# Nanobody substitutions against a ribonuclease P protein

The target is the ribonuclease P protein component from a Chlamydiota bacterium.

Target sequence: MSRLKTNGEYRHLRSHSQSHFGQWIIIDYARFSNEESRYGITVTKKFGKAHERNRFKRIVREAFRLAPLPEGIWMNIRPLKKPQSTLDIKSDLDGFHTQQRAKTSC

Starting nanobody, with both chains numbered sequentially: QVQLQESGGGLVQAGGSLRLSCAASGNIDSSYAMGWYRQAPGKEREFVAGIYRGRTDYADSVKGRFTISRDNAKNTVYLQMNSLKPEDTAVYYCAAFDLDEYTDYWGQGTQVTVSS

Computed backbone of the complex, before any changes:
Amino acid sequence: MSRLKTNGEYRHLRSHSQSHFGQWIIIDYARFSNEESRYGITVTKKFGKAHERNRFKRIVREAFRLAPLPEGIWMNIRPLKKPQSTLDIKSDLDGFHTQQRAKTSC
Amino acid sequence: QVQLQESGGGLVQAGGSLRLSCAASGNIDSSYAMGWYRQAPGKEREFVAGIYRGRTDYADSVKGRFTISRDNAKNTVYLQMNSLKPEDTAVYYCAAFDLDEYTDYWGQGTQVTVSS
Repeated sequence: MSRLKTNGEYRHLRSHSQSHFGQWIIIDYARFSNEESRYGITVTKKFGKAHERNRFKRIVREAFRLAPLPEGIWMNIRPLKKPQSTLDIKSDLDGFHTQQRAKTSC
Repeated sequence: QVQLQESGGGLVQAGGSLRLSCAASGNIDSSYAMGWYRQAPGKEREFVAGIYRGRTDYADSVKGRFTISRDNAKNTVYLQMNSLKPEDTAVYYCAAFDLDEYTDYWGQGTQVTVSS
């Protein structure tokens, strides 16, 4: 799984996205069959100071490392509110993965 | 500050329909994600439906039966609930999430009771 890097990639995601509401994050996502899964993290300056924004990004990356993702999903993660720990984000990702697996098995 | 007031709850027979409304006071714009949550007695509050910039999300248990919509001119969010089941019985809460300031606001809730 790789990161979203270019404005074109973010635009491609936005053109096809749906939203998933977690308790602490909102996930904008789209299915692109036969493509490697990719992710981005969008956090604005109003979220907090640079170290707070970097901590959020680190927490999300750690949660992704712990949670298996299905192939062919592009996503962008935004904070819905300020999480306290990696467990908060992992819980939201687990819920998203369960929802996506249910769709795939149908 | 944002204040949210739910309405439209009540008693309905299984298979019936209700439409919940959430009127917001204050400054709601496109940076807000809006959602409906519910809590049955003795259970944790759970997500029902959400809307952000025209994109919607639903809990699996309500997909195909419930529809969230938003009227920006009236500063109001709706939850159309069709094909209601007894397990939909709960207090329904409206929530607003300010994604710019990363704060949330909640209404007082409206009771929905579905009889069999």

All structures and binding outcomes here come from computation, and none has been measured.

## The surface around target Phe21

Round 1 changes binder tyrosine 52 to phenylalanine and phenylalanine 97 to methionine. Tyr52, in CDR2, lies against target Phe21 and Ile26 and hydrogen-bonds to Arg78, while Phe97, in CDR3, rests on target Leu80. The variant is a much poorer predicted binder than the starting design and cannot be placed reliably on the target. Losing either the hydroxyl at 52 or the ring at 97 could be responsible.

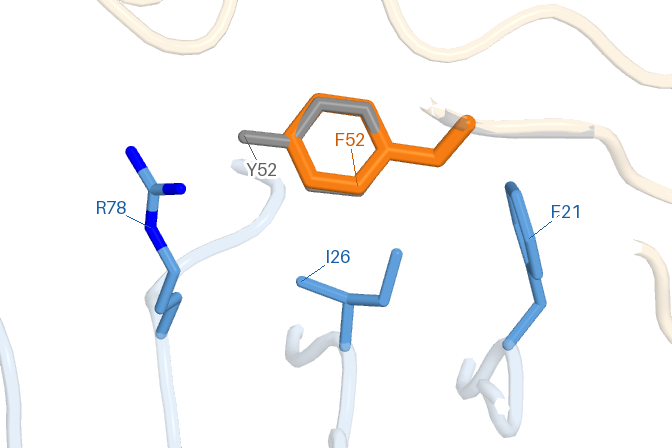
Tyrosine 52 to phenylalanine overlaid on the baseline pose near target Phe21, Ile26 and Arg78, with the old side chain gray, the new one orange and target residues blue. Each close-up shows one of several predicted models, with close polar atoms joined by dashes; only those that persist from model to model count as bonds in the text.

Round 2 takes alanine 33 to serine in CDR1, where the alanine methyl meets target Phe21. The predicted loss is large, and the binding mode becomes uncertain. A hydroxyl pressed against that ring would probably give up water without finding a new partner.

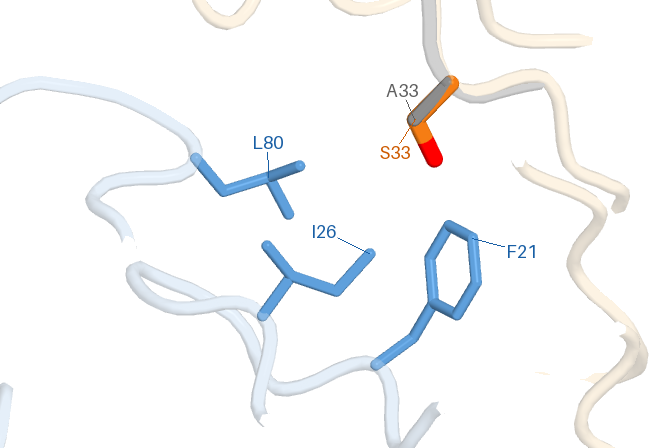
Alanine 33 to serine overlaid on the baseline pose, with target Phe21, Ile26 and Leu80.

Round 3 converts aspartate 57 to asparagine. This CDR2 residue lies along the target strand from Ser19 to Phe21 and hydrogen-bonds to the Phe21 backbone. The result is a poorer predicted binder with no dependable pose. Since the side chains are similar in size, the carboxylate likely matters, perhaps as the stronger hydrogen-bond acceptor.

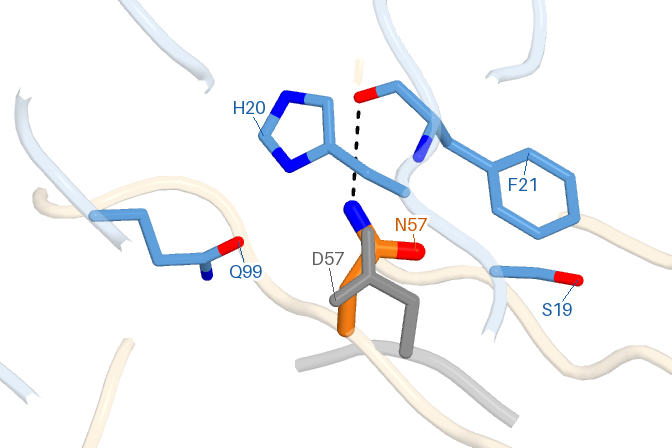
Aspartate 57 to asparagine, with target Ser19, His20, Phe21 and Gln99.

Round 4 substitutes glycine 50 to isoleucine at a CDR2 position that only grazes target Phe21. A large predicted loss follows, with no settled placement. A branched side chain may crowd the space that the target ring occupies. The starting design is still the baseline.

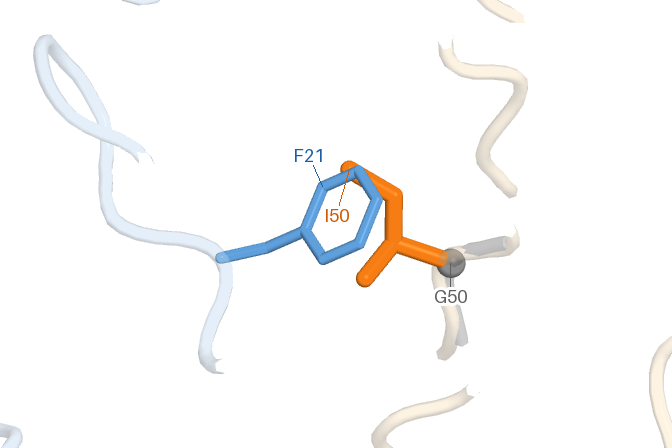
Glycine 50 to isoleucine overlaid on the baseline pose, beside target Phe21.

## CDR3 and the target's lysines

Round 5 pairs leucine 99 to glutamine with tyrosine 102 to valine. Leu99 touches target Leu80, and Tyr102 contacts target Lys46, Phe47, Pro79 and Lys81. This design is a much better predicted binder and becomes the baseline.

Gln99 hydrogen-bonds to the backbone of target Pro79, while Val102 sits among target Phe47, Pro79, Lys81 and Lys82. Binder Asp100 now leans on target Lys46 and uses its backbone to hydrogen-bond with target Thr44 and the backbone of target Phe47. Binder Glu101 loses its salt bridge to Lys46. The smaller residue at 102 may let the loop settle closer, although the two substitutions are not tested separately.

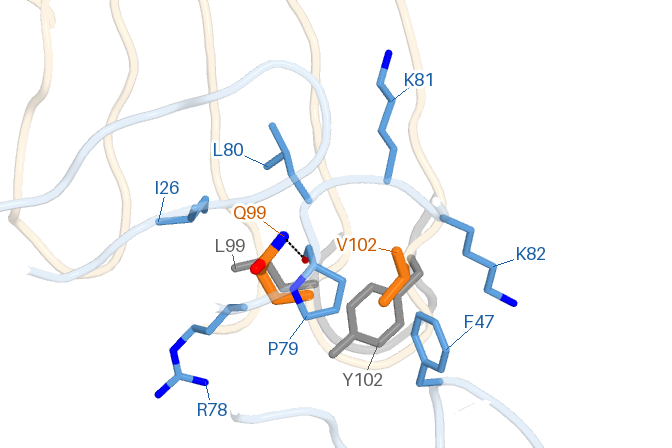
Tyrosine 102 to valine and leucine 99 to glutamine, with target Ile26, Phe47 and Arg78 through Lys82.

Round 6 changes glutamate 101 to tyrosine, at a position resting against target Lys46. It yields a predicted gain and is carried forward. Tyr101 contacts the same lysine. With the salt bridge already gone, a broad ring probably covers the lysine's hydrocarbon stem better than glutamate does.

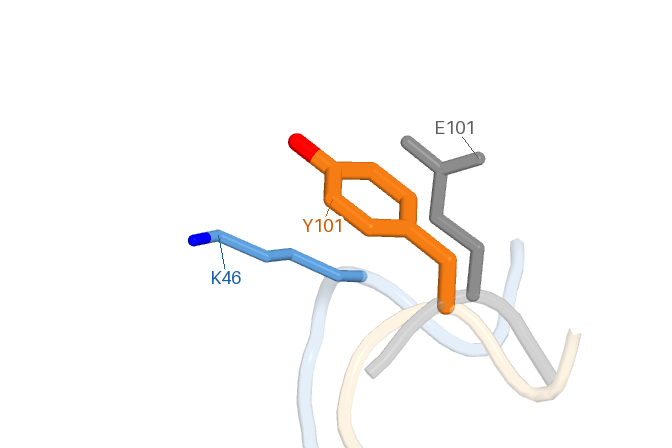
Glutamate 101 to tyrosine, beside target Lys46.

Round 7 combines tyrosine 101 to glutamate with valine 102 to isoleucine. Tyr101 lies on target Lys46, and Val102 touches target Phe47, Pro79, Lys81 and Lys82. The predicted loss is large. Glu101 still meets Lys46, but Ile102 no longer reaches Lys82. Reversing round 6 likely accounts for part of the loss, and the longer isoleucine may also fit less well.

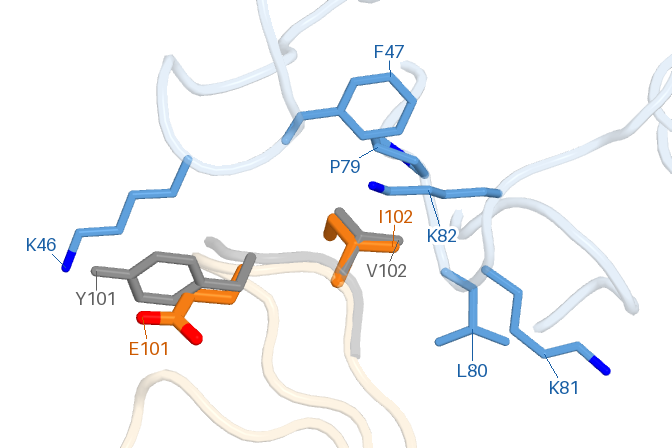
Valine 102 to isoleucine and tyrosine 101 to glutamate, with target Lys46, Phe47 and Pro79 through Lys82.

Round 8 lengthens aspartate 104 to glutamate where CDR3 meets target Lys81. Predicted binding is essentially unchanged, so the baseline keeps Asp104. Glu104 makes the same contact, suggesting that this flexible lysine accommodates either acid.

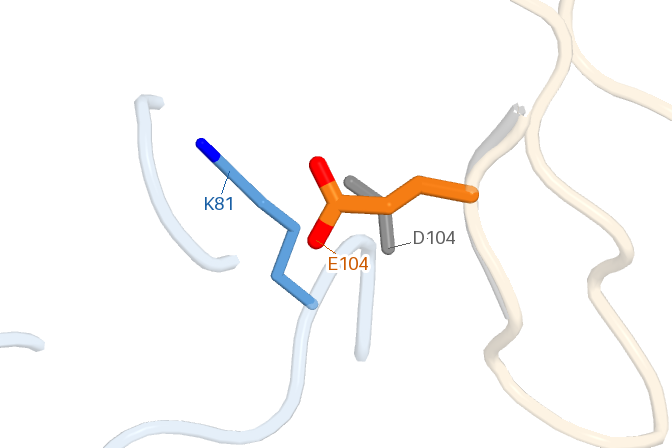
Aspartate 104 to glutamate, beside target Lys81.

## CDR2 and position 100 of CDR3

Round 9 changes isoleucine 51 to tryptophan and aspartate 100 to phenylalanine. Ile51 has only marginal contact with target Phe21, whereas Asp100 touches target Lys46 and bonds through its backbone to target Thr44 and Phe47. The variant is a far poorer predicted binder, and its position on the target is unresolved. Tryptophan could distort CDR2, or phenylalanine could unseat CDR3.

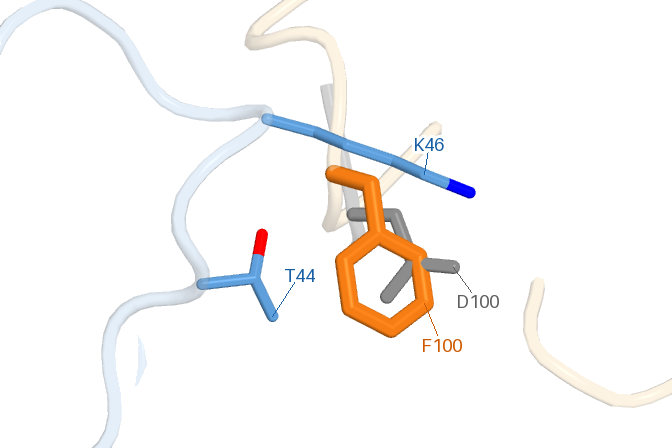
Aspartate 100 to phenylalanine overlaid on the baseline pose, with target Thr44 and Lys46.

Round 10 couples glycine 50 to glutamate, at the edge of target Phe21, with aspartate 100 to proline, next to target Thr44, Lys46 and Phe47. The pair brings a large predicted loss and no credible pose. Glutamate would put bulk and charge near the aromatic ring, while proline restricts the backbone and removes its amide hydrogen. Either might be enough.

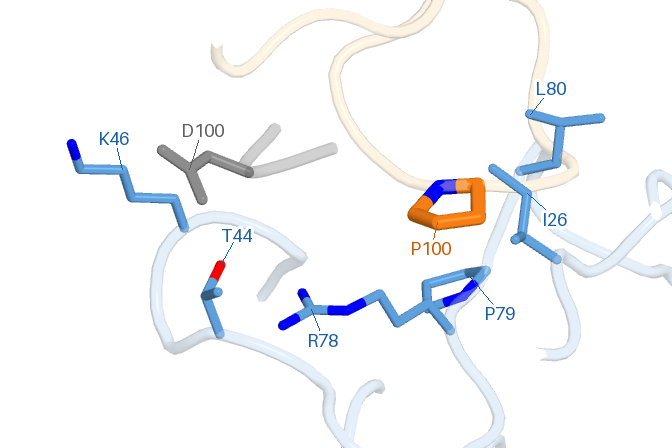
Aspartate 100 to proline overlaid on the baseline pose, with target Ile26, Thr44, Lys46 and Arg78 through Leu80.

Round 11 makes two CDR2 substitutions, arginine 55 to lysine and aspartate 57 to glycine. Arg55 rests on target Ser17 and Gln18 and forms a salt bridge with target Asp28, while Asp57 holds the strand at target Ser19 to Phe21. The outcome is a large predicted loss.

Lys55 hydrogen-bonds to target Ser17 and the backbones of Arg14 and Ser17, but the Asp28 bridge is gone. Gly57 scarcely reaches the strand, and binder Tyr52 comes away from target Phe21 and Ile26. CDR2 appears to lose its seating, and a new salt bridge from binder Asp100 to target Lys46 does not compensate.

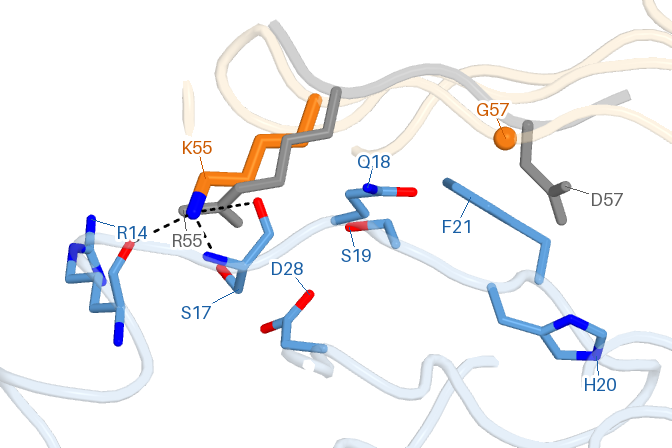
Arginine 55 to lysine and aspartate 57 to glycine, with target Arg14, Ser17 through Phe21, and Asp28.

Round 12 changes glycine 50 to serine and isoleucine 51 to leucine, both at the fringe of target Phe21. The design is a much poorer predicted binder, without a well-defined pose. Every replacement of Gly50 so far accompanies a large loss, which suggests there is little room for a side chain, though Leu51 may contribute here.

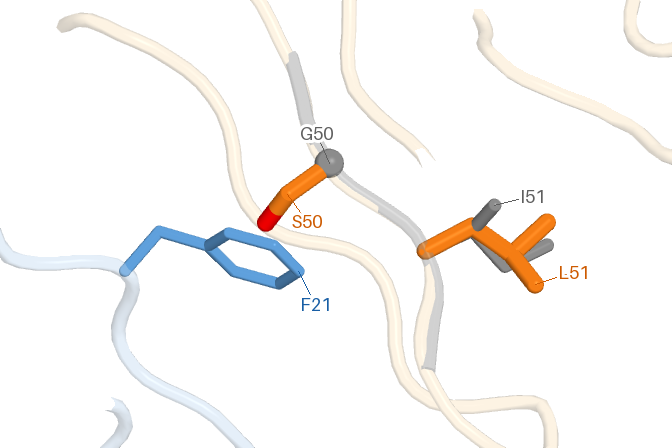
Glycine 50 to serine and isoleucine 51 to leucine overlaid on the baseline pose, beside target Phe21.

Round 13 repeats aspartate 57 to asparagine on the current baseline, where Asp57 still lines the strand and bonds to the backbone of target Phe21. This time the predicted loss is large, and placement is again uncertain. The revised CDR3 apparently cannot make up for the missing carboxylate.

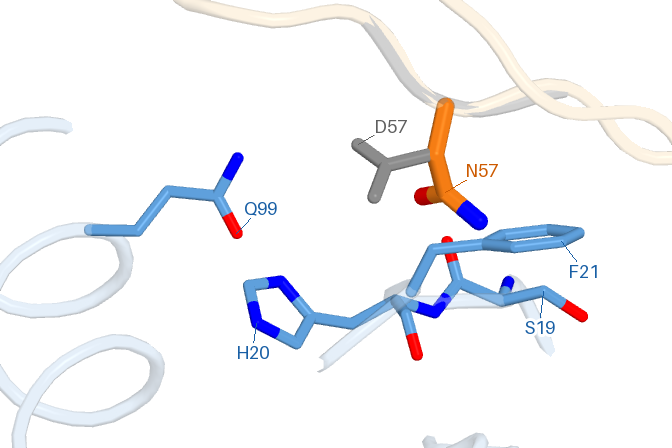
Aspartate 57 to asparagine overlaid on the baseline pose, with target Ser19, His20, Phe21 and Gln99.

Round 14 enlarges tyrosine 52 to tryptophan. In this baseline the tyrosine sits against target Phe21, Ile26 and Arg78. The substitution causes a large predicted loss and leaves no trustworthy pose. The indole is probably too wide for the site, and it lacks tyrosine's hydroxyl. The round 6 design remains the baseline.

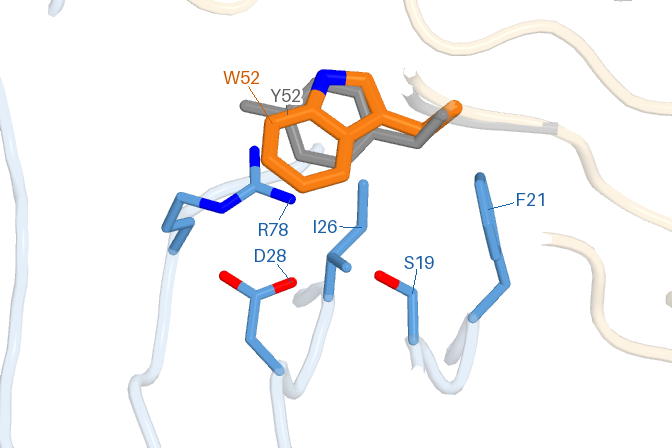
Tyrosine 52 to tryptophan, with target Ser19, Phe21, Ile26, Asp28 and Arg78.

## The Leu80 loop and the Phe21 surface

Round 15 changes glutamine 99 to leucine and aspartate 100 to glutamate. Gln99 bonds to the backbone of target Pro79, and Asp100 engages target Thr44, Lys46 and Phe47. The variant is a better predicted binder and becomes the baseline.

Leu99 returns to target Leu80. Glu100 keeps the backbone bond to Thr44 but drops the Lys46 and Phe47 contacts. Binder Tyr52 now meets target Arg78 through a hydrogen bond instead of packing. Renewed nonpolar contact may explain the gain, but neither substitution is isolated. Because Gln99 proves dispensable, Val102 looks the likelier source of the round 5 gain.

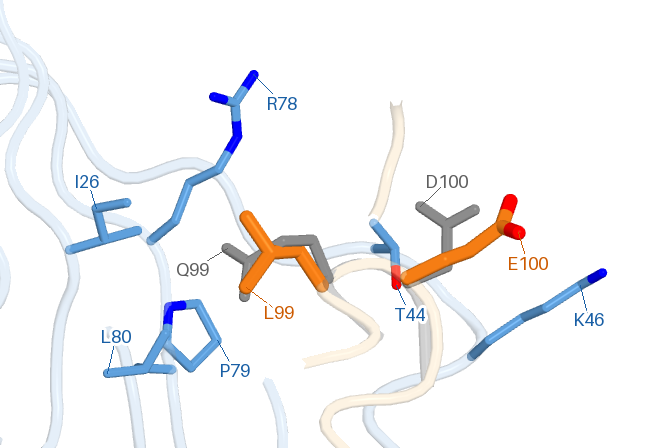
Aspartate 100 to glutamate and glutamine 99 to leucine, with target Ile26, Thr44, Lys46 and Arg78 through Leu80.

Round 16 takes methionine 34 to leucine, at a CDR1 position that hardly contacts target Phe21. There is no appreciable predicted change, and Met34 stays. Leu34 is just as peripheral, consistent with a side chain that mainly serves the nanobody's own fold.

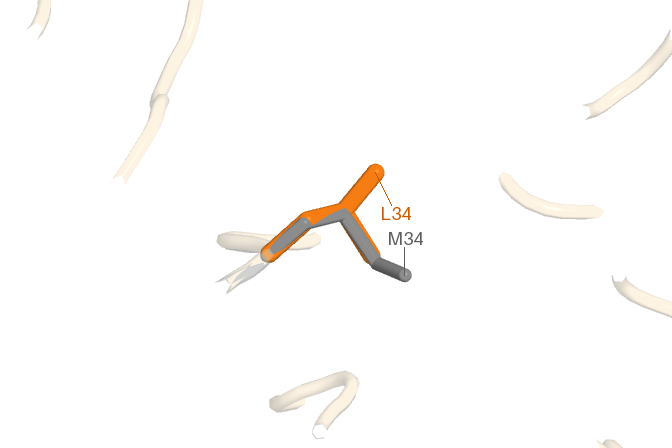
Methionine 34 to leucine, with no target residue close enough to be drawn.

Round 17 combines methionine 34 to leucine with tyrosine 52 to phenylalanine. Met34 only brushes target Phe21, while Tyr52 lies on target Phe21 and Ile26 and hydrogen-bonds to Arg78. The combination is a poorer predicted binder. Leu34 remains marginal, and Phe52 keeps Phe21 but loses Ile26 and Arg78. As Leu34 alone is neutral, the missing hydroxyl is the probable cause.

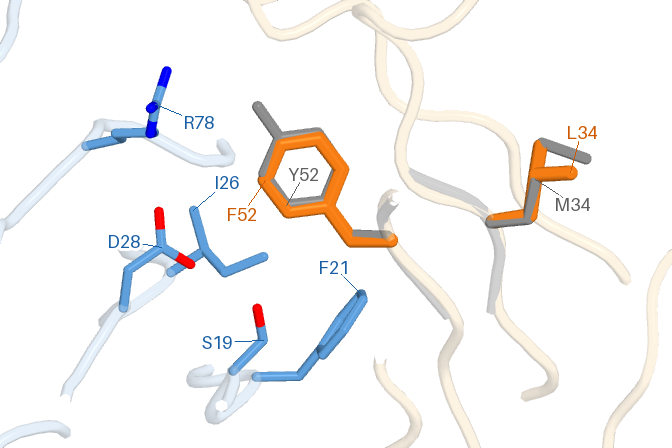
Tyrosine 52 to phenylalanine and methionine 34 to leucine, with target Ser19, Phe21, Ile26, Asp28 and Arg78.

Round 18 changes threonine 103 to glutamate and aspartate 104 to glutamate. Thr103 has no persistent target contact, and Asp104 rests on target Lys81. Predicted binding stays about level, so neither is kept. Glu103 finds no steady partner, while Glu104 adds a salt bridge to Lys81. Such an ion pair may be worth little if it is exposed to water.

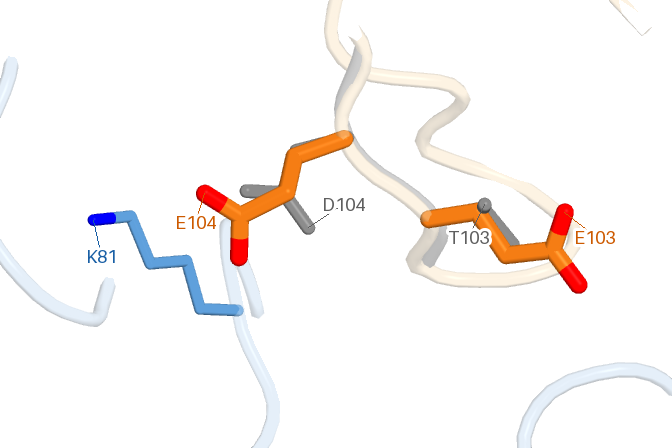
Aspartate 104 to glutamate and threonine 103 to glutamate, with target Lys81.

Round 19 pairs tyrosine 52 to phenylalanine with phenylalanine 97 to proline. Tyr52 contacts target Phe21, Ile26 and Arg78, and Phe97 lies against target Leu80 and Lys81. The predicted loss is large, and no reliable complex emerges. As in round 1, replacing Phe97 alongside Tyr52 costs more than round 17 does, suggesting that the ring at 97 also contributes.

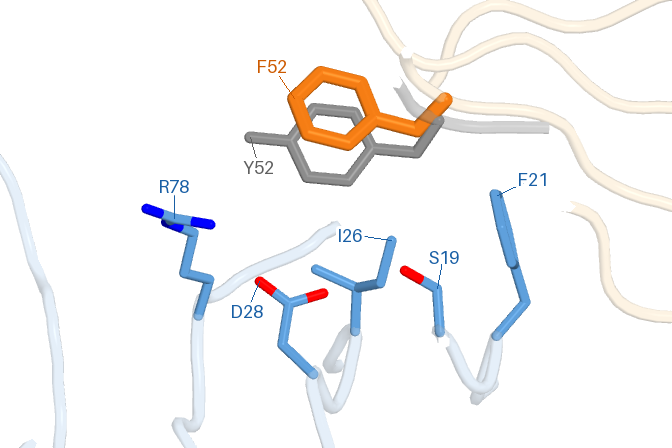
Tyrosine 52 to phenylalanine overlaid on the baseline pose, with target Ser19, Phe21, Ile26, Asp28 and Arg78.

## The whole interface

The best design is the one from round 15, a much better predicted binder than the start, with a confidently modelled interface. Its net substitutions are all in CDR3: aspartate 100 to glutamate, glutamate 101 to tyrosine and tyrosine 102 to valine.

Final nanobody: QVQLQESGGGLVQAGGSLRLSCAASGNIDSSYAMGWYRQAPGKEREFVAGIYRGRTDYADSVKGRFTISRDNAKNTVYLQMNSLKPEDTAVYYCAAFDLEYVTDYWGQGTQVTVSS

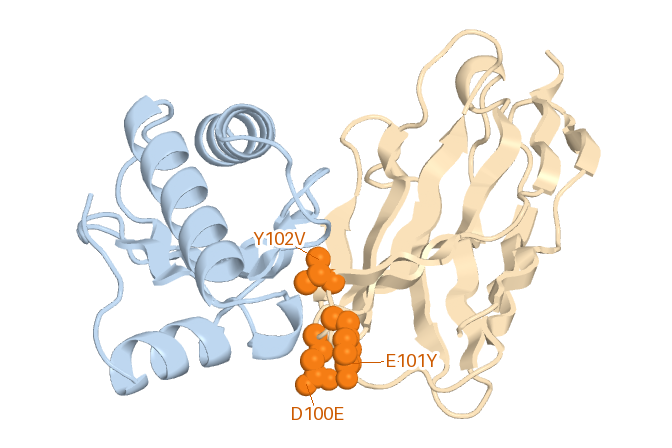
The final complex, with the target pale blue, the binder pale orange and side chains that differ from the start as orange spheres.

Around target Phe21, the predictions favor a close, largely nonpolar fit, with binder Ala33 and framework Phe47 against the ring and glycine leaving room at 50. They favor tyrosine at 52 to reach target Ile26 and Arg78, and aspartate at 57 to bond to the strand backbone. Arg55 pairs with target Asp28, though it is never tested alone.

In CDR3, the predictions favor Phe97 and Leu99 on target Leu80, tyrosine at 101 against Lys46, and a compact valine at 102 among target Phe47, Pro79, Lys81 and Lys82. Either acid is tolerated at 100 and 104. Extra negative charge near these lysines brings no predicted advantage, so shape appears to count for more. The changes to avoid are a hydroxyl at 33, a side chain at 50, another aromatic at 52, loss of the carboxylate at 57 and, less certainly, loss of the ring at 97.